The target was a bacterial (S)-ureidoglycine aminohydrolase cupin domain-containing protein.

Target sequence: MIMKIIKKNQVEKVKNSHTCMVMEYPLRDTEINGAIAEILGRYPHEGWIMNMICKELVYVLSGKVDLAVLGKKVKLEEGDEAIIMPKEKFYWEGRCKLFIACTPAWCSSQYKEEV

Starting minibinder sequence: GKEKILRLEIEIELSEDDVSISIVNINEDVPFYRDDRGYRRVKKALREIKREALKKPLEEKIKVVKEAKKKLKKLFKKLGMKFEGLKSEIVAN

Structure prediction before any mutation:
């Protein structure tokens, strides 16, 4: 096993929508990956998103946000943490910065958007 | 450089009471990028199809989806996207 490092100048900025910017850390591990997400409104704009395979661990680095999962809406603030389980439909709404870790490593082919 | 390509898998599930439409972006060449005008136009078209189908009994929902296949094919061509078809399933209660 070899330690894997991504320095902040190596991050890849990805715009998911007008309300969600993500800094991806390309660690290239298959079992876990992390990212920083900035939420500035509702993401997705309409509908829901879902991971078919990944657990998504989320820590609120700053700000406040609503997390809506399966008809339940929970307010989260700086210092709060949540796990979104596979196949749970969710959305974010608020203004915050999140640390997100996924296991197994996130990829687009396991990620669904419902309209 | 190469033109951006969006590859989408679209699944439609139909029942008497519901229409569920989901999209998976399977384009490995454009990881995590989802803010795309073509993608947004496809989502808008799918929402319209969903609204129309939800008003109908199941047999008519199937007809609405079949007619929408033609409209989606035309939209994909206009956007420079490849259309391979819709995956649809009927869920019994």
């Amino acid at each position: 096993m070899i330690m894997k490092i991504i320095k902040k100048n190596q991050v890849e900025k990805v715009k998911n929508s007008h309300t969600c910017m993500v800094m991806e850390y390309p660690l290239r591990d298959t079992e876990i990956n992390g990212a920083i997400a900035e939420i500035l409104g509702r993401y997705p704009h309409e509908g829901w998103i879902m991971n078919m395979i990944c657990k998504e661990l989320v820590y609120v680095l700053s700000g406040k946000v609503d997390l809506a999962v399966l008809g339940k809406k929970v307010k989260l603030e700086e210092g709060d943490e949540a796990i979104i389980m596979p196949k749970e439909k969710f959305y974010w709404e608020g203004r915050c910065k999140l640390f997100i870790a996924c296991t197994p490593a996130w990829c687009s082919s396991q990620y669904k958007e419902e309209v | 450089g190469k033109e951006k390509i969006l590859r989408l898998e679209i699944e439609i599930e139909l029942s008497e009471d519901d229409v569920s439409i989901s999209i998976v972006n399977i384009n490995e060449d454009v990881p995590f990028y989802r803010d795309d005008r073509g993608y947004r136009r496809v989502k808008k078209a799918l929402r319209e199809i969903k609204r129309e189908a939800l008003k109908k009994p199941l047999e008519e929902k199937i007809k609405v989806v079949k007619e929408a296949k033609k409209k989606l094919k035309k939209l994909f061509k206009k956007l420079g996207m490849k259309f391979e078809g819709l995956k649809s399933e009927i869920v019994a209660n």

Every structure and outcome here was computed, and none was measured.

## Candidate 1: P31V

We began with P31V, in a binder loop, and the model found this candidate about as likely to bind as the start. Pro31 had no stable partner, and valine only grazed the target's Trp106, Cys107 and Ser108, apparently too lightly to matter. We kept the starting sequence as our working design.

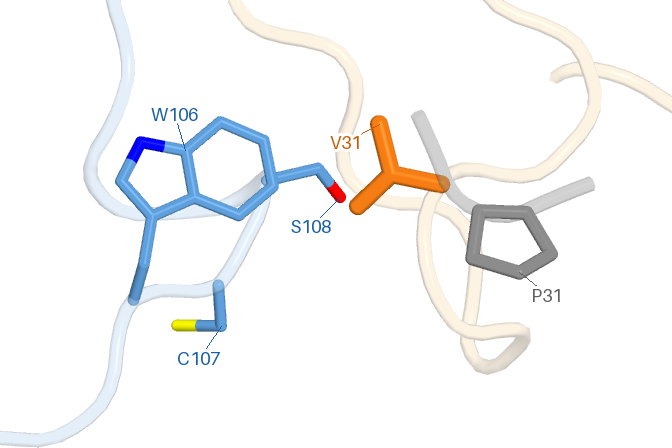
P31V beside target Trp106, Cys107 and Ser108, with the old side chain in gray, the new one in orange and target residues in blue. In every panel, a dashed line is a polar contact in that particular model; the description keeps to bonds found in a majority of the models.

## Candidate 2: Y33E

Y33E, in the same loop, gave neither a better nor a poorer predicted binder. Tyrosine had brushed the target's Val14 and Lys15, and glutamate brushed only Lys15. The binder's Arg34 gained contacts while its Ile26 and Phe32 lost theirs, perhaps an even trade. Tyr33 stayed.

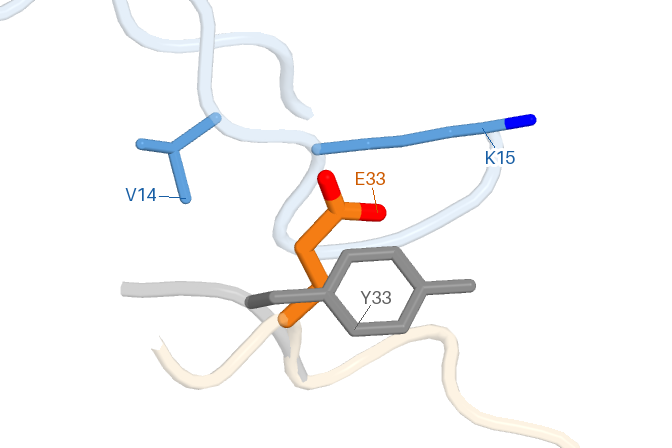
Y33E with target Val14 and Lys15.

## Candidate 3: F32L

With F32L, the predicted likelihood of binding again held level. The loop's phenylalanine had rested against the target's Glu24 and Trp106, whereas leucine found no lasting partner. The ring may have contributed little, or a new hydrogen bond from binder Glu28 to target Ser109 may have compensated. We did not keep the mutation.

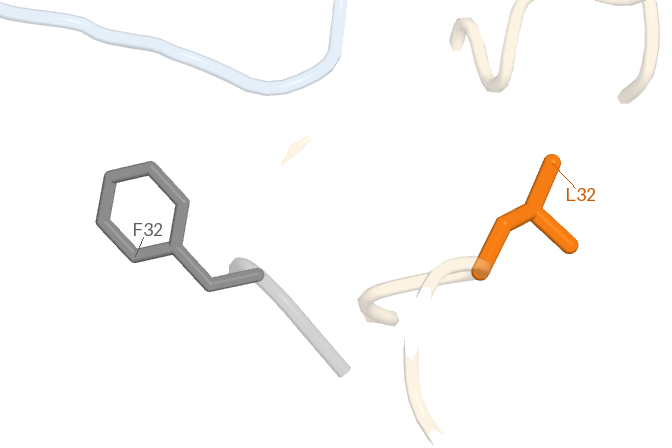
F32L, with the old binder overlaid on the new pose and no target residue near enough to draw.

## Candidate 4: S22F

S22F, on the binder's second strand, produced a better predicted binder. Serine had reached only the target's Lys112, while phenylalanine also lay against Met50, Lys89 and Glu114. Methionine and the hydrocarbon stems of charged side chains can cradle an aromatic ring, which plausibly explained the gain. This became the working design.

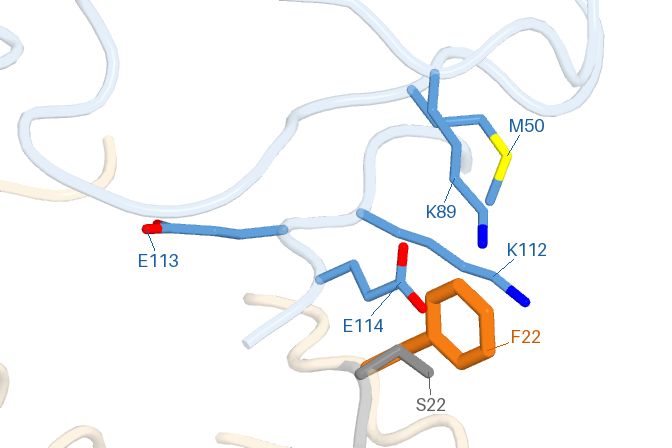
S22F among target Met50, Lys89, Lys112, Glu113 and Glu114.

## Candidate 5: D35K

The loop mutation D35K was less likely to bind, by the model. Aspartate had sat against the target's Ser17 and His18, and lysine held no consistent contact. A short carboxylate probably suited that polar patch better than a long, positive side chain, particularly with the target's Lys15 nearby. We retained Asp35.

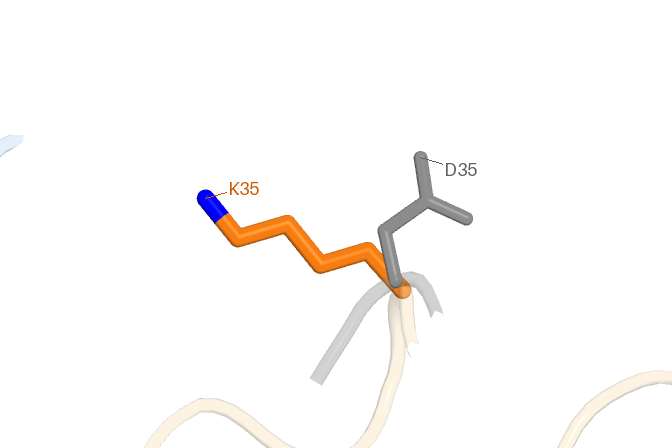
D35K, with the old binder overlaid on the new pose and no target residue within drawing range.

## Candidate 6: V24Y

Back on the second strand, V24Y made a far poorer predicted binder. Valine had fitted against the target's Ser109 and Lys112. Tyrosine kept Lys112 and even hydrogen-bonded to it, but lost Ser109, and binder Phe32 parted from target Tyr111. The ring may have been too bulky for this site, and Val24 remained.

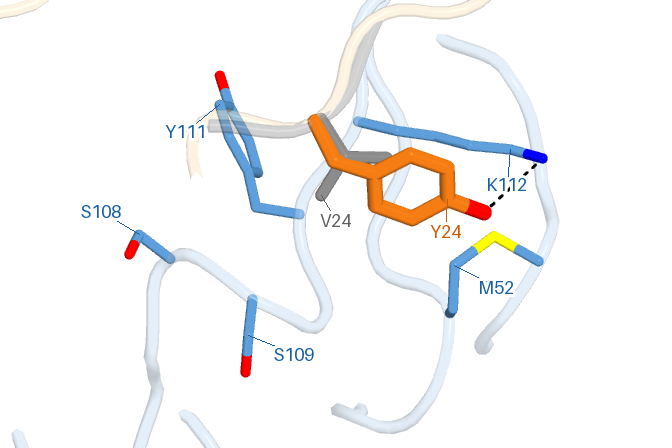
V24Y with target Met52, Ser108, Ser109, Tyr111 and Lys112.

## Candidate 7: I23R

The model rated I23R, on the same strand, much less likely to bind. Arginine preserved isoleucine's backbone hydrogen bond to target Glu113 and its contact with Val115, and added a salt bridge to Glu113. However, the binder's Tyr39 lost its hydrogen bond to that glutamate, and its Lys43 lost a salt bridge there. Arginine seemed to have displaced established partners, and we left it behind.

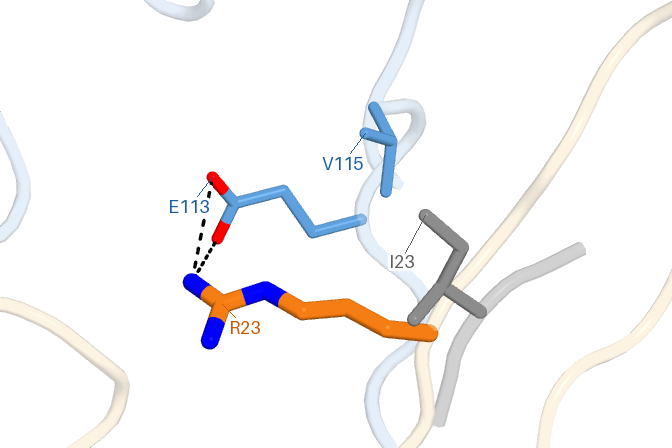
I23R beside target Glu113 and Val115.

## Candidate 8: F32A

F32A yielded a better predicted binder. In the working design, this loop phenylalanine had leaned on the target's Trp106, Ser108 and Tyr111, while alanine merely skimmed Ser108. The contacts alone did not explain the gain. Perhaps a very small residue let the loop settle in a way that leucine, tried before S22F, had not. We carried F32A forward with S22F.

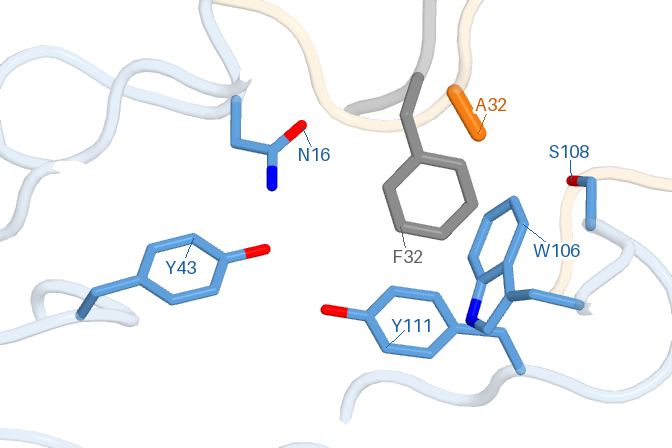
F32A with target Asn16, Tyr43, Trp106, Ser108 and Tyr111.

## Candidate 9: N27Y

Next came N27Y, a poorer predicted binder. Asn27, in the loop, had made no regular contact. Tyrosine settled against the target's Ser108, but the neighboring binder residue, Glu28, lost its packing with target Cys107 and Ser108 and its hydrogen bond to the Ser108 backbone. That exchange probably cost more than it returned, and Asn27 stayed.

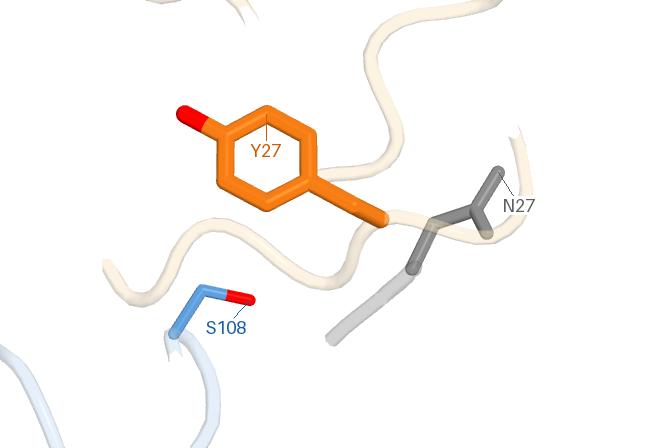
N27Y beside target Ser108.

## Candidate 10: I21V

I21V left the design about as likely to bind, by the model. Both residues touched the target's Val115 and paired with it backbone to backbone, so this strand position apparently tolerated a slightly smaller branched side chain. A new hydrogen bond from binder Asp35 to target His18 brought no evident advantage. We kept Ile21.

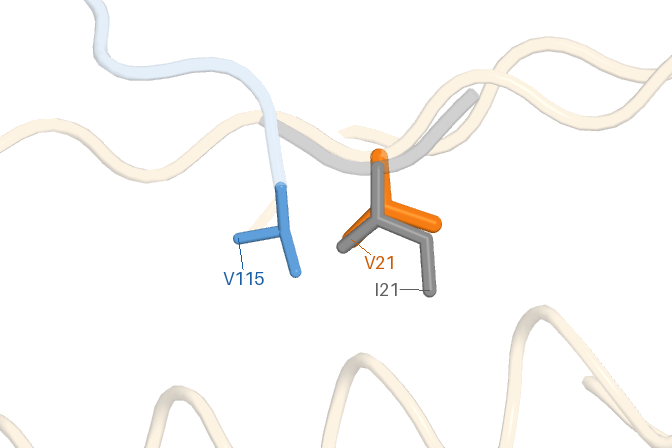
I21V beside target Val115.

## Candidate 11: P31R

P31R resulted in a much poorer predicted binder. Proline had only grazed the target's Val14, whereas arginine lay against Val14 and Asn16 and formed a salt bridge with Glu24. Meanwhile, the binder's Val24, Asn25 and Glu28 lost contacts along target Cys107 to Ser109. Since valine had been tolerated here earlier, the likelier cause was the long, charged side chain pulling the loop away, rather than the loss of proline. We discarded it.

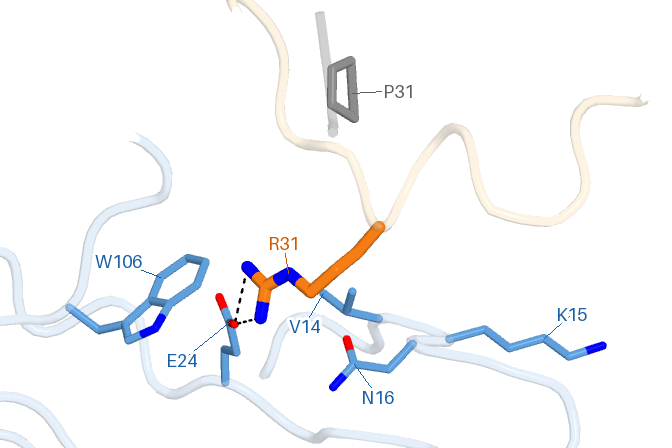
P31R with target Val14, Lys15, Asn16, Glu24 and Trp106, the old binder overlaid on the new pose.

## Candidate 12: R34Q

By the model, R34Q made the design more likely to bind. Arginine had hovered at the edge of the target's Val14, Lys15 and Asn16. Glutamine paired its backbone with that of Asn16, nestled against target Tyr43 and Pro44, and hydrogen-bonded to Glu113. Its binder neighbors shifted too: Tyr33 gained target Lys15 and Ser17, and Asp35 traded a salt bridge with Lys15 for a hydrogen bond to the His18 backbone. The shorter, neutral amide appeared to seat the loop more closely. R34Q joined S22F and F32A in the working design.

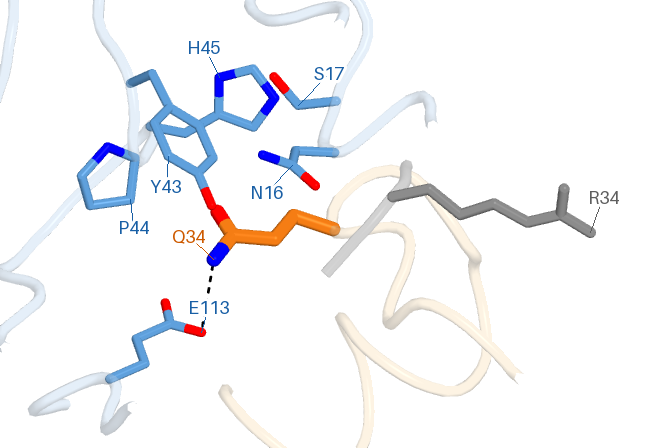
R34Q with target Asn16, Ser17, Tyr43, Pro44, His45 and Glu113, the old binder overlaid on the new pose.

## Candidate 13: Y33E

Y33E returned in this new setting and was a comparable predicted binder. Tyrosine had stretched along the target's Lys15, Asn16 and Ser17. Glutamate held only Lys15, but with a salt bridge, so charge pairing may have offset the smaller contact surface. The working design did not change.

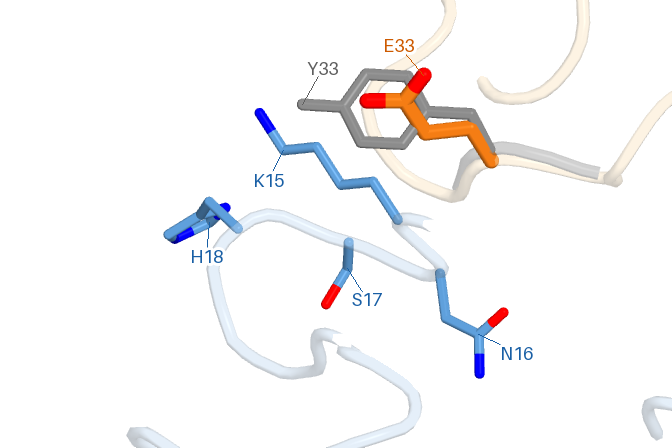
Y33E with target Lys15, Asn16, Ser17 and His18.

## Candidate 14: I21M

With I21M, binding became less likely in the model. The backbone hydrogen bond to target Val115 survived, while binder Asp35 lost packing with target His45 and binder Tyr39 gained some with Glu113. These small shifts offered no clear explanation. Isoleucine and valine both branch at the beta carbon, which favors strands, and unbranched methionine may have supported this one less well. Ile21 remained.

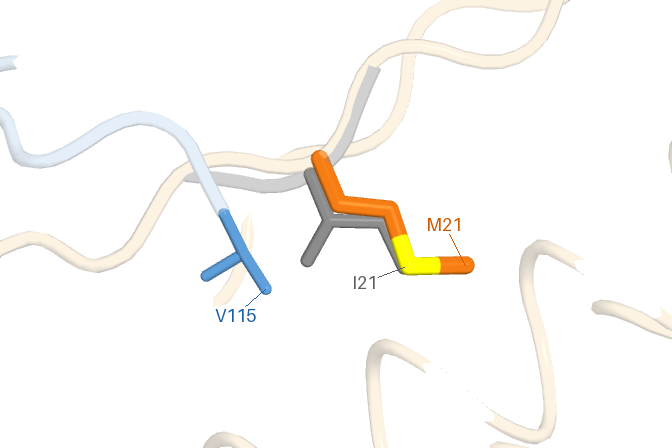
I21M beside target Val115.

## Candidate 15: D35L

D35L was a far poorer predicted binder. Aspartate had been tucked against the target's Ser17, His18 and His45, hydrogen-bonding to both histidines. Leucine's side chain could make no such bonds and only brushed Lys15. Binder Glu28 also lost hydrogen bonds to target Ser108 and Ser109. Together with D35K, this suggested that the small carboxylate anchored the loop, and we kept it.

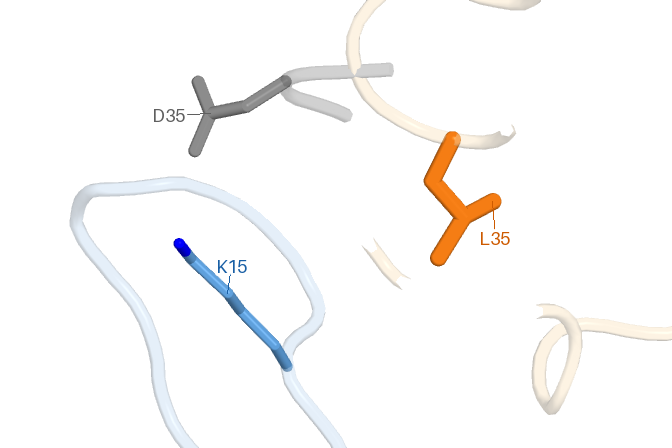
D35L near target Lys15, the old binder overlaid on the new pose.

## Candidate 16: Y33F

Y33F made little difference to the modelled likelihood of binding. Phenylalanine covered the target's Lys15, Asn16 and Ser17, as tyrosine had, and also reached His18. The hydroxyl therefore looked dispensable at this loop position. Tyr33 stayed in the working design.

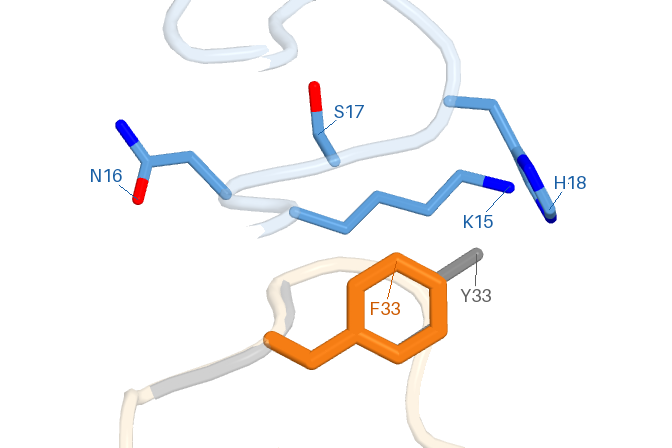
Y33F with target Lys15, Asn16, Ser17 and His18.

## Candidate 17: V24I

The model judged V24I about as likely to bind as the working design. Like valine, isoleucine rested on the target's Ser109 and Lys112. This strand site seemed to have room for one extra carbon, though not for the tyrosine ring we saw earlier. We stayed with valine.

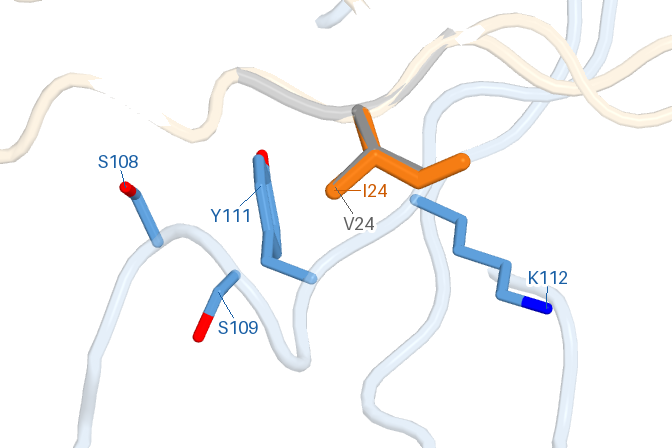
V24I with target Ser108, Ser109, Tyr111 and Lys112.

## Candidate 18: E89K

E89K, on the binder's third strand, gave a roughly equivalent predicted binder. Neither glutamate nor lysine engaged the target steadily, which probably explained why reversing the charge mattered little. In the binder's loop, Val30 and Pro31 gained contacts and Glu28 lost or rearranged some, without net effect. The mutation was not carried forward.

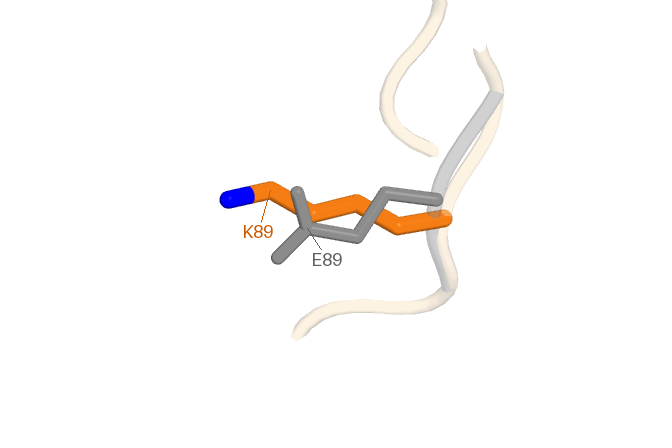
E89K, with no target residue close enough to draw.

## What the predictions favored

The best design overall carried S22F, F32A and R34Q. It was a far better predicted binder than the start, and the model was confident in its interface.

Final sequence: GKEKILRLEIEIELSEDDVSIFIVNINEDVPAYQDDRGYRRVKKALREIKREALKKPLEEKIKVVKEAKKKLKKLFKKLGMKFEGLKSEIVAN

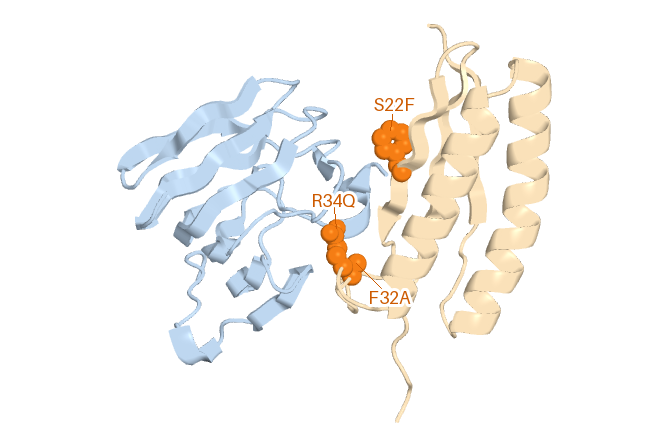
The final complex, with the target in pale blue, the binder in pale orange and the side chains changed by S22F, F32A and R34Q as orange spheres.

First, the predictions favored a binder strand, residues 21 to 25, whose backbone hydrogen-bonded to the target's Ser108, Glu113 and Val115. They preferred isoleucine or valine at binder positions 21 and 24, and an aromatic ring at 22 against target Met50, Lys112 and Glu114.

Around that strand, the binder's Glu11 paired with target Lys112. From the binder's helix, Tyr39 and Lys43 held target Glu113, Arg47 paired with target Glu46, and Lys50 reached the target's Val115 backbone. None of those binder positions was mutated, so their importance remained an inference.

In the binder's loop, the predictions favored a small residue at 32, a neutral amide at 34 beside target Asn16, Tyr43 and Glu113, and aspartate at 35 facing target His18 and His45. Binder Glu28 lay along target Cys107 to Ser109, and position 33 accepted either an aromatic ring or glutamate.

The binder changes to avoid, by the model, were methionine at 21, tyrosine at 24 or 27, arginine at 23 or 31, and lysine or leucine at 35. Those tyrosines and arginines all made new contacts while existing ones disappeared, so the predictions favored side chains that fitted their own site and left the neighboring anchors in place.